# Reading the interface of a minibinder for beta-lactamase HcpC

Our target is beta-lactamase HcpC from Neisseriaceae, and the sequence we use may cover just one domain of the protein.

Target sequence: MTEQTEQDLGLIAYQQGDYETAFAEWHKLALNDNPQACHNIAMLYEMGQGVEQDLELAKHWCEQAIKLGLVEAQHHLGYLLLESDPIAALECWQKAAEAGLAQAQYDLGGQYAAGDIIPQDNDTAADWYEEAAMQGHTEAQFHLGVLYANAEQYANARHWWLQAAEQGHELAQFNLQRMKEMGL

The site is built mostly from helices, with a few loops, and mixes aromatic, polar and charged side chains. Facing it is a minibinder of 93 residues, which presents its first helix and three strands.

Starting binder: MTPEEVKKVVTKFVKKLENLAMEFKPKLVFDFHLSVYDDMLTILVAIRNKKTGKIVRLKFRKNVADLTPEDLEEMLDEFLEELREAKEELAKQ

This is the structural model for those sequences.
Amino acid sequence: MTEQTEQDLGLIAYQQGDYETAFAEWHKLALNDNPQACHNIAMLYEMGQGVEQDLELAKHWCEQAIKLGLVEAQHHLGYLLLESDPIAALECWQKAAEAGLAQAQYDLGGQYAAGDIIPQDNDTAADWYEEAAMQGHTEAQFHLGVLYANAEQYANARHWWLQAAEQGHELAQFNLQRMKEMGL
Amino acid sequence: MTPEEVKKVVTKFVKKLENLAMEFKPKLVFDFHLSVYDDMLTILVAIRNKKTGKIVRLKFRKNVADLTPEDLEEMLDEFLEELREAKEELAKQ
Repeated sequence: MTEQTEQDLGLIAYQQGDYETAFAEWHKLALNDNPQACHNIAMLYEMGQGVEQDLELAKHWCEQAIKLGLVEAQHHLGYLLLESDPIAALECWQKAAEAGLAQAQYDLGGQYAAGDIIPQDNDTAADWYEEAAMQGHTEAQFHLGVLYANAEQYANARHWWLQAAEQGHELAQFNLQRMKEMGL
Repeated sequence: MTPEEVKKVVTKFVKKLENLAMEFKPKLVFDFHLSVYDDMLTILVAIRNKKTGKIVRLKFRKNVADLTPEDLEEMLDEFLEELREAKEELAKQ
């Protein structure tokens, strides 16, 4: 959720578990071309909250939010497509990552690091993780460190794990201590 | 599960994964990625044989909203055993 500049009755209802009211309030805003409301409606359909679950409607409302300029919805559509059309999911994440969304850069980097949908490419993974890490994305900082450590580039691993550790990342702190104990 | 509970269980799993990776570190490398989005936990693991370049990939993906920490830990322990078997098979090559 972005910063709320006026009372969001849908959000208030949602936080109270009143999903039918949340749907009604957000649907009004969505009909007036509010991209965040379109995206919120997509989430309600995805989860079956206040409406019967319907993944096709979730996709359609994500597409409306994307049309209205919401980069988060582009990333979310990628998750909705991941199981049924993984190539399309990657395309969605690519667009969101190119638009600068750190979470999309992180997720796209993860696909290259693991080679799940596409052949593993740790150089491409590191590039995307670095984009997210430069924005302060803590998990990207941590995983970029893992890639460097696995490549035995320990100075680079330490650099990124220190940044993640400064943000309280427990595994980064753990890995820094293990490096010290190993003389690295 | 709350996000903090998920983080705690996943952190324990990653420590186990790194211990498994150390058993064959000179020959095999574990690359992994963790994601939690809308209560979906995804763990991607690629096990690479450094000499041959062969890769085995395993994926864990589960909605954790209605799980207990103990349920998730049990599922992740099973996933770790799958990773152990895959690691041993890849090491033979």

Nobody has measured binding here: every structure and outcome is a computed prediction. We rank each variant against its parent, the best design up to that point, and all mutations are in the binder.

## K15L and L34G

In helix 1, K15 forms a salt bridge with the target's E170 and rests against its L171 and F174. In strand 1, L34 touches target H143 and makes a backbone hydrogen bond to target Y106. Do K15L and L34G leave affinity intact?

No, predicted affinity drops sharply, and we keep the parent. The variant cannot be placed reliably on the target. Leucine cannot form the salt bridge, and glycine tends to loosen a strand, so either could be responsible.

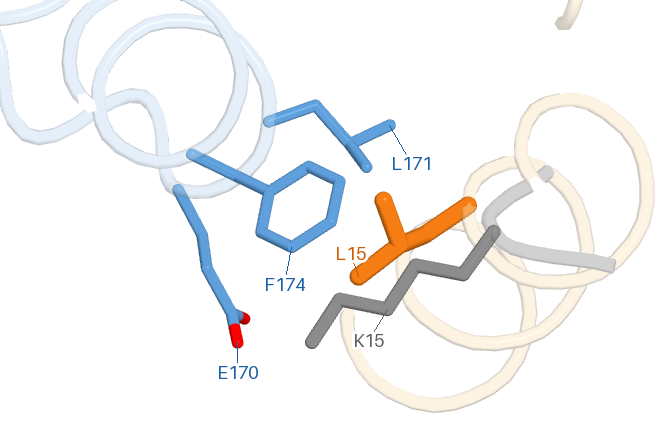
K15L beside target E170, L171 and F174, with the old side chain in gray, the new one in orange and target residues in blue. Only one of the repeated predictions is pictured each time, with dashes for its possible hydrogen bonds; some don't hold up in repeat predictions, and the text doesn't count them.

## E18L, A21S and R57K

E18, in helix 1, hydrogen-bonds to target N175 and pairs with target R178, while nearby A21 has no lasting contact. R57, in strand 3, lies against target G115 and hydrogen-bonds to its backbone. How would you describe the impact of E18L, A21S and R57K on binding?

Strongly negative, the prediction says, so the parent stays. No dependable complex emerges, which leaves us without contacts to tell the three mutations apart.

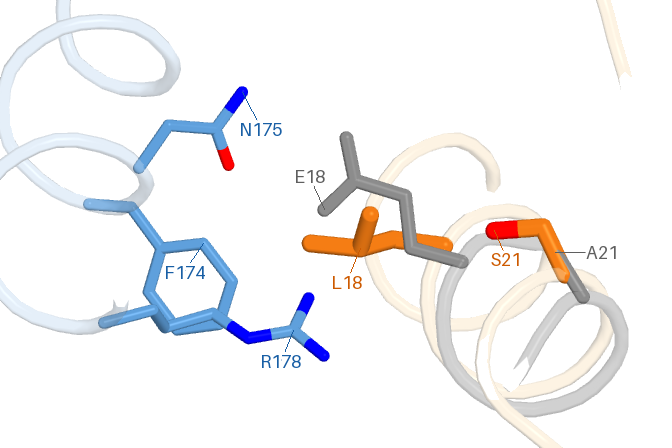
E18L and A21S, with target F174, N175 and R178.

## A21S, L34V and S35Q

A21 has no regular partner, L34 meets the target's Y106 and H143, and its strand 1 neighbor S35 hydrogen-bonds to target Y79. Good or bad for binding: A21S, L34V and S35Q?

Very bad, as modelled. The binding position becomes uncertain, and we discard the variant. Glutamine may be too long for position 35, although A21S, shared with the previous variant, is also a suspect.

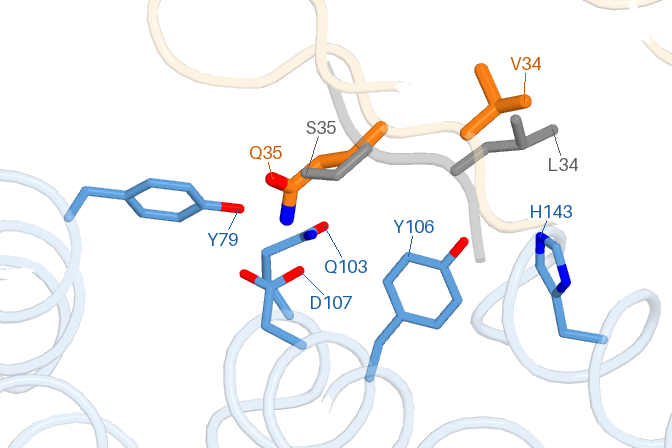
S35Q and L34V among target Y79, Q103, Y106, D107 and H143.

## D38R and R57K

D38 sits in a binder loop close to the target's E46, one negative charge beside another. R57 holds the target loop at G115. Does affinity survive D38R and R57K unchanged?

No, predicted affinity actually rises a great deal, and this variant becomes the parent. R38 forms a salt bridge with target E46 and leans on target M43. K57 hydrogen-bonds to the target backbone at G115 and I118 and lies against G115 and D116. Elsewhere, binder Y37 loses touch with target H75, and binder L44 with target D116. Turning repulsion into attraction is a plausible reason for the gain, but we cannot divide the credit between the mutations.

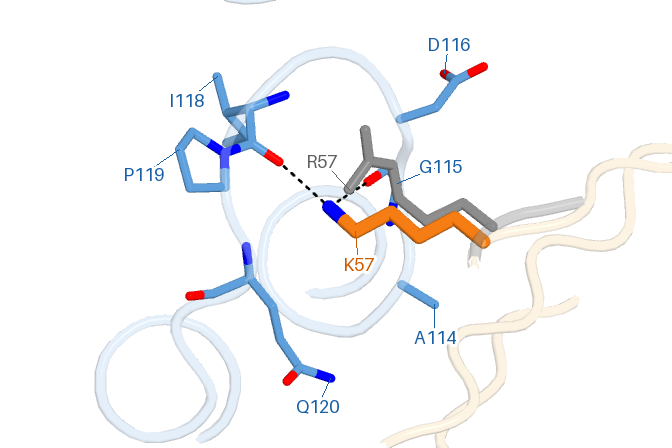
R57K beside the target loop containing G115, D116 and I118.

## F32L, H33F and A46G

In strand 1, F32 nestles against the target's F142, H143 and V146. H33 contacts the target's Y106, G110 and Y129, hydrogen-bonding to the last. A46, in strand 2, touches target A114. What impact would you expect from F32L, H33F and A46G?

A heavily negative one, by prediction, and none is kept. With no trustworthy complex to inspect, we can only infer that losing a ring at 32, a hydrogen bond at 33 or strand stability at 46 undermines the fit.

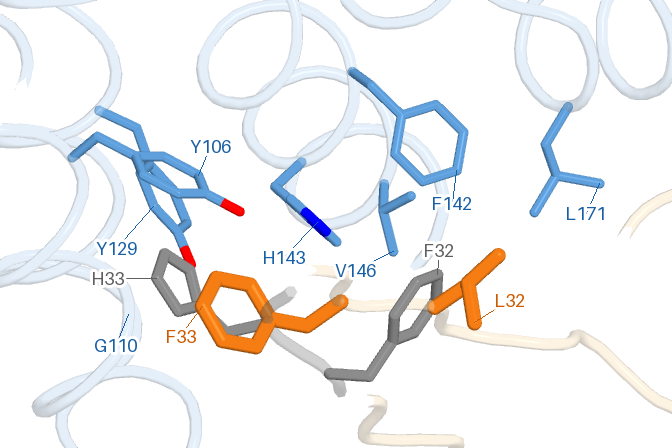
H33F and F32L, with target Y106, Y129, F142, H143 and V146.

## R61M

In the parent, R61 of strand 3 only grazes the target's L82 and E83. Is R61M good or bad for binding?

Bad, by a wide computed margin, so arginine stays. M61 finds no consistent partner. Binder Y37 and L44 regain their lost contacts, but helix 1 gives up its salt bridges to target E170 and R178, and binder T11 leaves E170 too. A positive charge near target E83 may help orient the binder, though the local contacts hardly explain so large an effect.

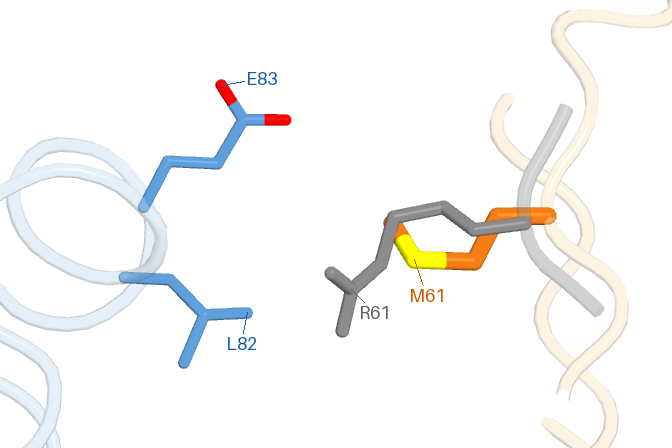
R61M next to target L82 and E83.

## Y37Q

Y37, in strand 1, lays its ring against the target's H76 and Y79. Does Y37Q preserve affinity?

No, modelled affinity falls steeply, and the parent stands. The variant has no well-defined place on the target. Glutamine probably cannot supply the broad, flat surface that suits these target rings.

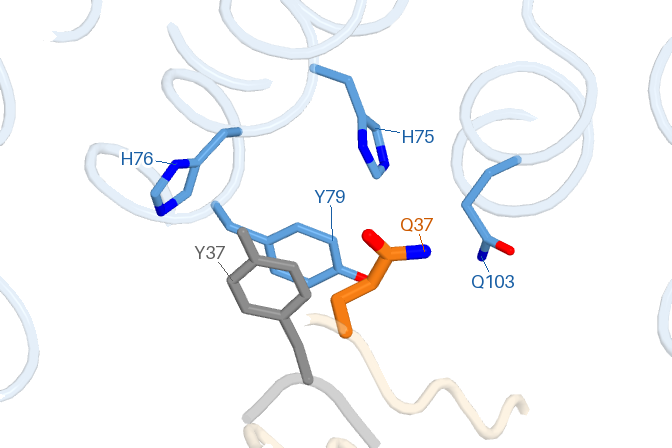
Y37Q with target H75, H76, Y79 and Q103.

## Y37S

Take the same tyrosine, resting on target H76 and Y79, and make it a small serine. How would you rate the effect of Y37S?

Markedly negative in the prediction, again without a reliable complex, so tyrosine remains. The likely trouble is that a ring leaves this patch and nothing takes its place.

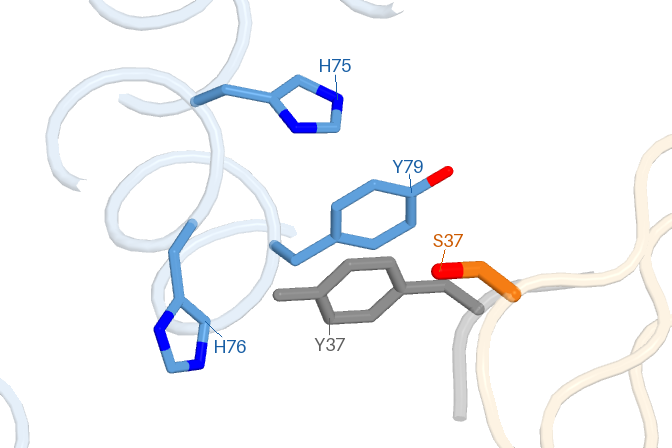
Y37S with target H75, H76 and Y79.

## V14I, H33K and S35F

V14, in helix 1, touches target L171. H33 sits among the target's Y106, G110 and Y129, and S35 now just brushes its Y79 and D107. Good or bad: V14I, H33K and S35F?

Bad, with far weaker predicted binding, and we carry none forward. The binder's placement is unresolved. Flexible lysine may be a poor substitute for the histidine ring, and phenylalanine may crowd position 35, but no single mutation is isolated.

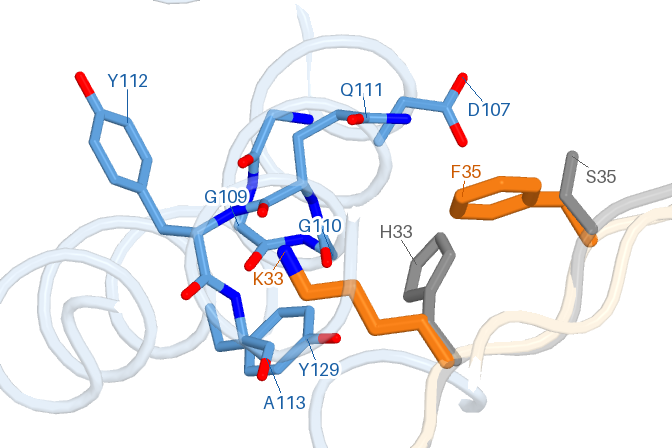
H33K and S35F near target D107, G110, Q111 and Y129.

## K57Q

K57 lies along target G115 and D116, hydrogen-bonding to the backbone of G115 and I118. Does K57Q leave affinity intact?

Yes, predicted affinity is about the same, and the parent keeps its lysine. Q57 retains the bond to target G115 and the contact with D116, but not the bond to I118. This suggests that a hydrogen-bond donor can serve here without a positive charge.

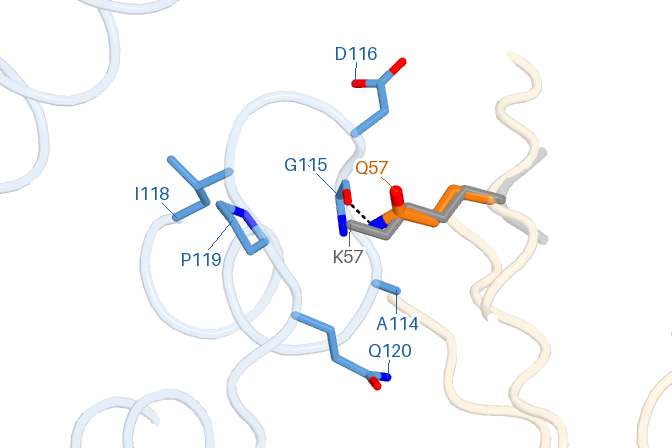
K57Q alongside target G115, D116 and I118.

## E18L

E18 still has its hydrogen bond to target N175 and its salt bridge with target R178. How would you describe the impact of E18L alone?

Positive, most likely: predicted binding improves, and we have a new parent. L18 trades those polar links for contact with target F174. Covering an aromatic surface may be worth more than polar bonds that compete with water. Since the parent now contains both E18L and R57K, suspicion over their earlier combination shifts toward A21S, although that variant also lacks R38.

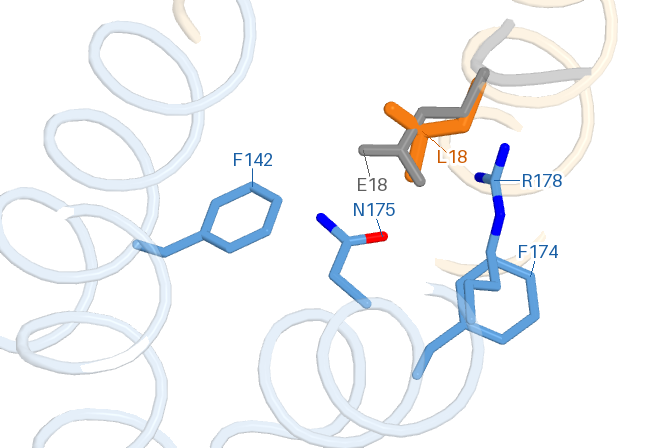
E18L facing target F142, F174, N175 and R178.

## L34V

L34 touches target H143 and bonds through its backbone to target Y106. Good or bad for binding: L34V by itself?

Neither, as computed, so the parent is unchanged. V34 keeps the backbone bond but no longer reaches H143, while binder S35 gains hydrogen bonds to target Y79 and D107, perhaps in compensation. Valine alone thus seems unlikely to explain the poor result with A21S and S35Q.

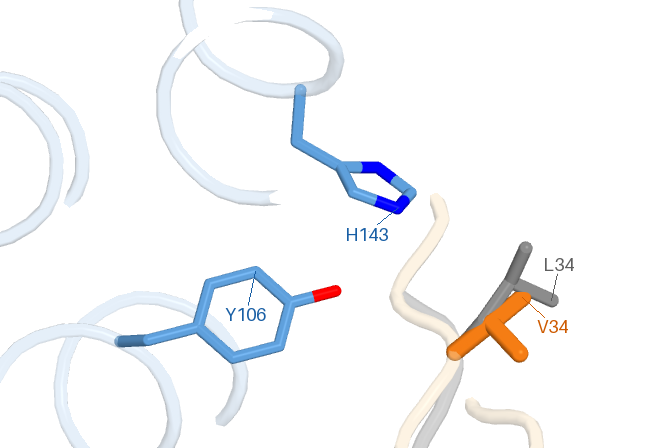
L34V with target Y106 and H143.

## L18F, L34Y and K87A

L18 rests on target F174, L34 meets target Y106 and H143, and K87, in helix 2, has no persistent contact with the target. Do L18F, L34Y and K87A leave affinity where it is?

No, predicted affinity actually increases, and all three pass into the parent. F18 spreads across the target's F142, F174 and N175. Y34 keeps the backbone bond, hydrogen-bonds to target E139 and fits against the target's E139, F142, H143 and L171. A87 remains out of contact. Binder S35 gains bonds to target Y79 and D107, while binder F32 loses its backbone bond to H143. The new rings plausibly fill the space around target F142 better, though none of these mutations is tested alone.

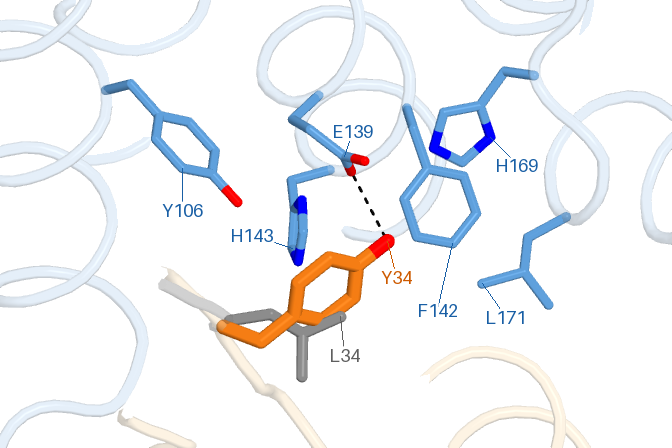
L34Y among target Y106, E139, F142, H143 and L171.

## F32L, H33R and I55K

F32 covers the target's F142, H143 and V146, and H33 its Y106, G110 and Y129. I55, in strand 3, leans on target Q120. What effect do F32L, H33R and I55K have on binding?

A severely negative one is predicted, with no convincing arrangement of the complex, and we retain the parent. Every replacement of H33 accompanies a large loss, which suggests that its compact, hydrogen-bonding ring matters. Each comes with other mutations, however, including F32L twice.

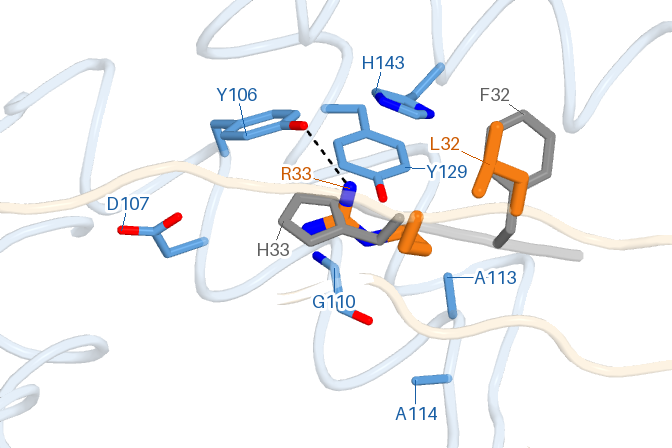
H33R and F32L near target Y106, G110, Y129 and H143.

## Y37S, R38Y and V45I

In this parent, Y37 lies against target H75, H76 and Y79. R38 touches target M43 and pairs with target E46, and V45, in strand 2, skims target A114. Good or bad for binding: Y37S, R38Y and V45I?

Neither good nor bad, by prediction, and the parent stays. S37 still touches target Y79, Y38 settles against target H76 and Y79, and I45 remains marginal. Binder S35 adds a hydrogen bond to target Q103, and binder K59 adds packing against target D116. Recall how costly Y37S is alone in an earlier parent: here the neighboring tyrosine appears to take over the missing ring's job.

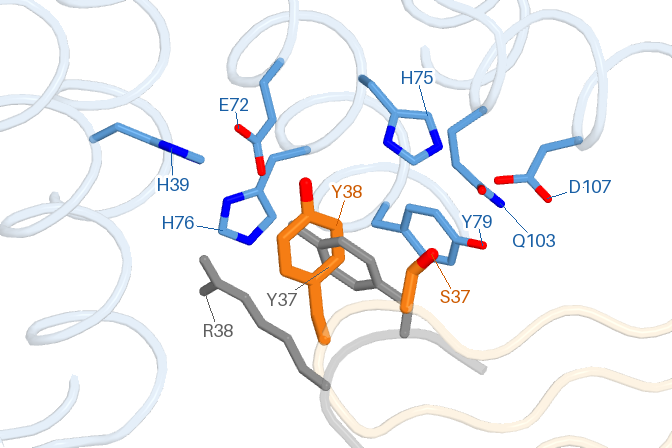
R38Y and Y37S with target H75, H76, Y79 and Q103.

## What this target wants

The best design overall is the variant that introduces L18F, L34Y and K87A. Relative to the start it carries E18F, L34Y, D38R, R57K and K87A. It ranks far higher, and its interface is predicted with confidence.

Final binder: MTPEEVKKVVTKFVKKLFNLAMEFKPKLVFDFHYSVYRDMLTILVAIRNKKTGKIVKLKFRKNVADLTPEDLEEMLDEFLEELREAAEELAKQ

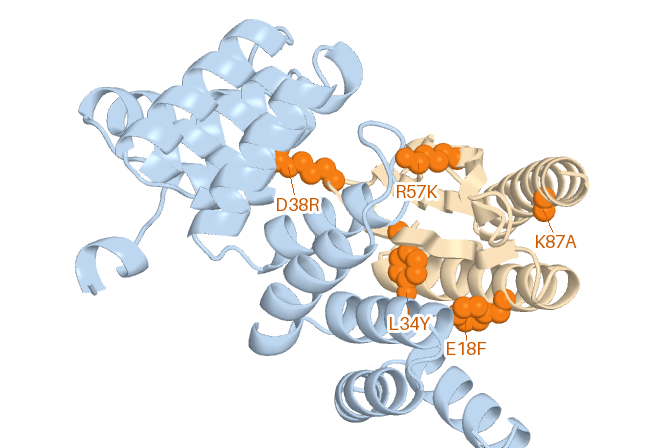
The whole final complex, with the target in pale blue, the binder in pale orange and side chains that differ from the start as orange spheres.

The predictions favor an interface centered on the binder's first strand and rich in rings. F32 and Y34, joined by F18 from helix 1, gather around target F142, while H33 bonds to target Y129. A small polar serine at 35 suits target Y79 and D107. The target's H76 and Y79 appear to need an aromatic partner, supplied from position 37 or possibly 38.

Around that center, they favor positive side chains opposite the target's acids: binder R38 at E46, R61 at E83, K15 at E170 and K59 at D116. Position 57 accepts lysine or glutamine as a donor to the target's loop backbone. Charge pairing is not always preferred, since position 18 does better with a hydrophobic side chain.

They most clearly disfavor leaving target H76 and Y79 without a ring, or exchanging binder R61 for methionine. With less certainty, because the evidence comes from combined mutations, they also argue against an acid at 38, serine at 21, larger side chains at 35, glycine in the strands, and replacing F32 or H33.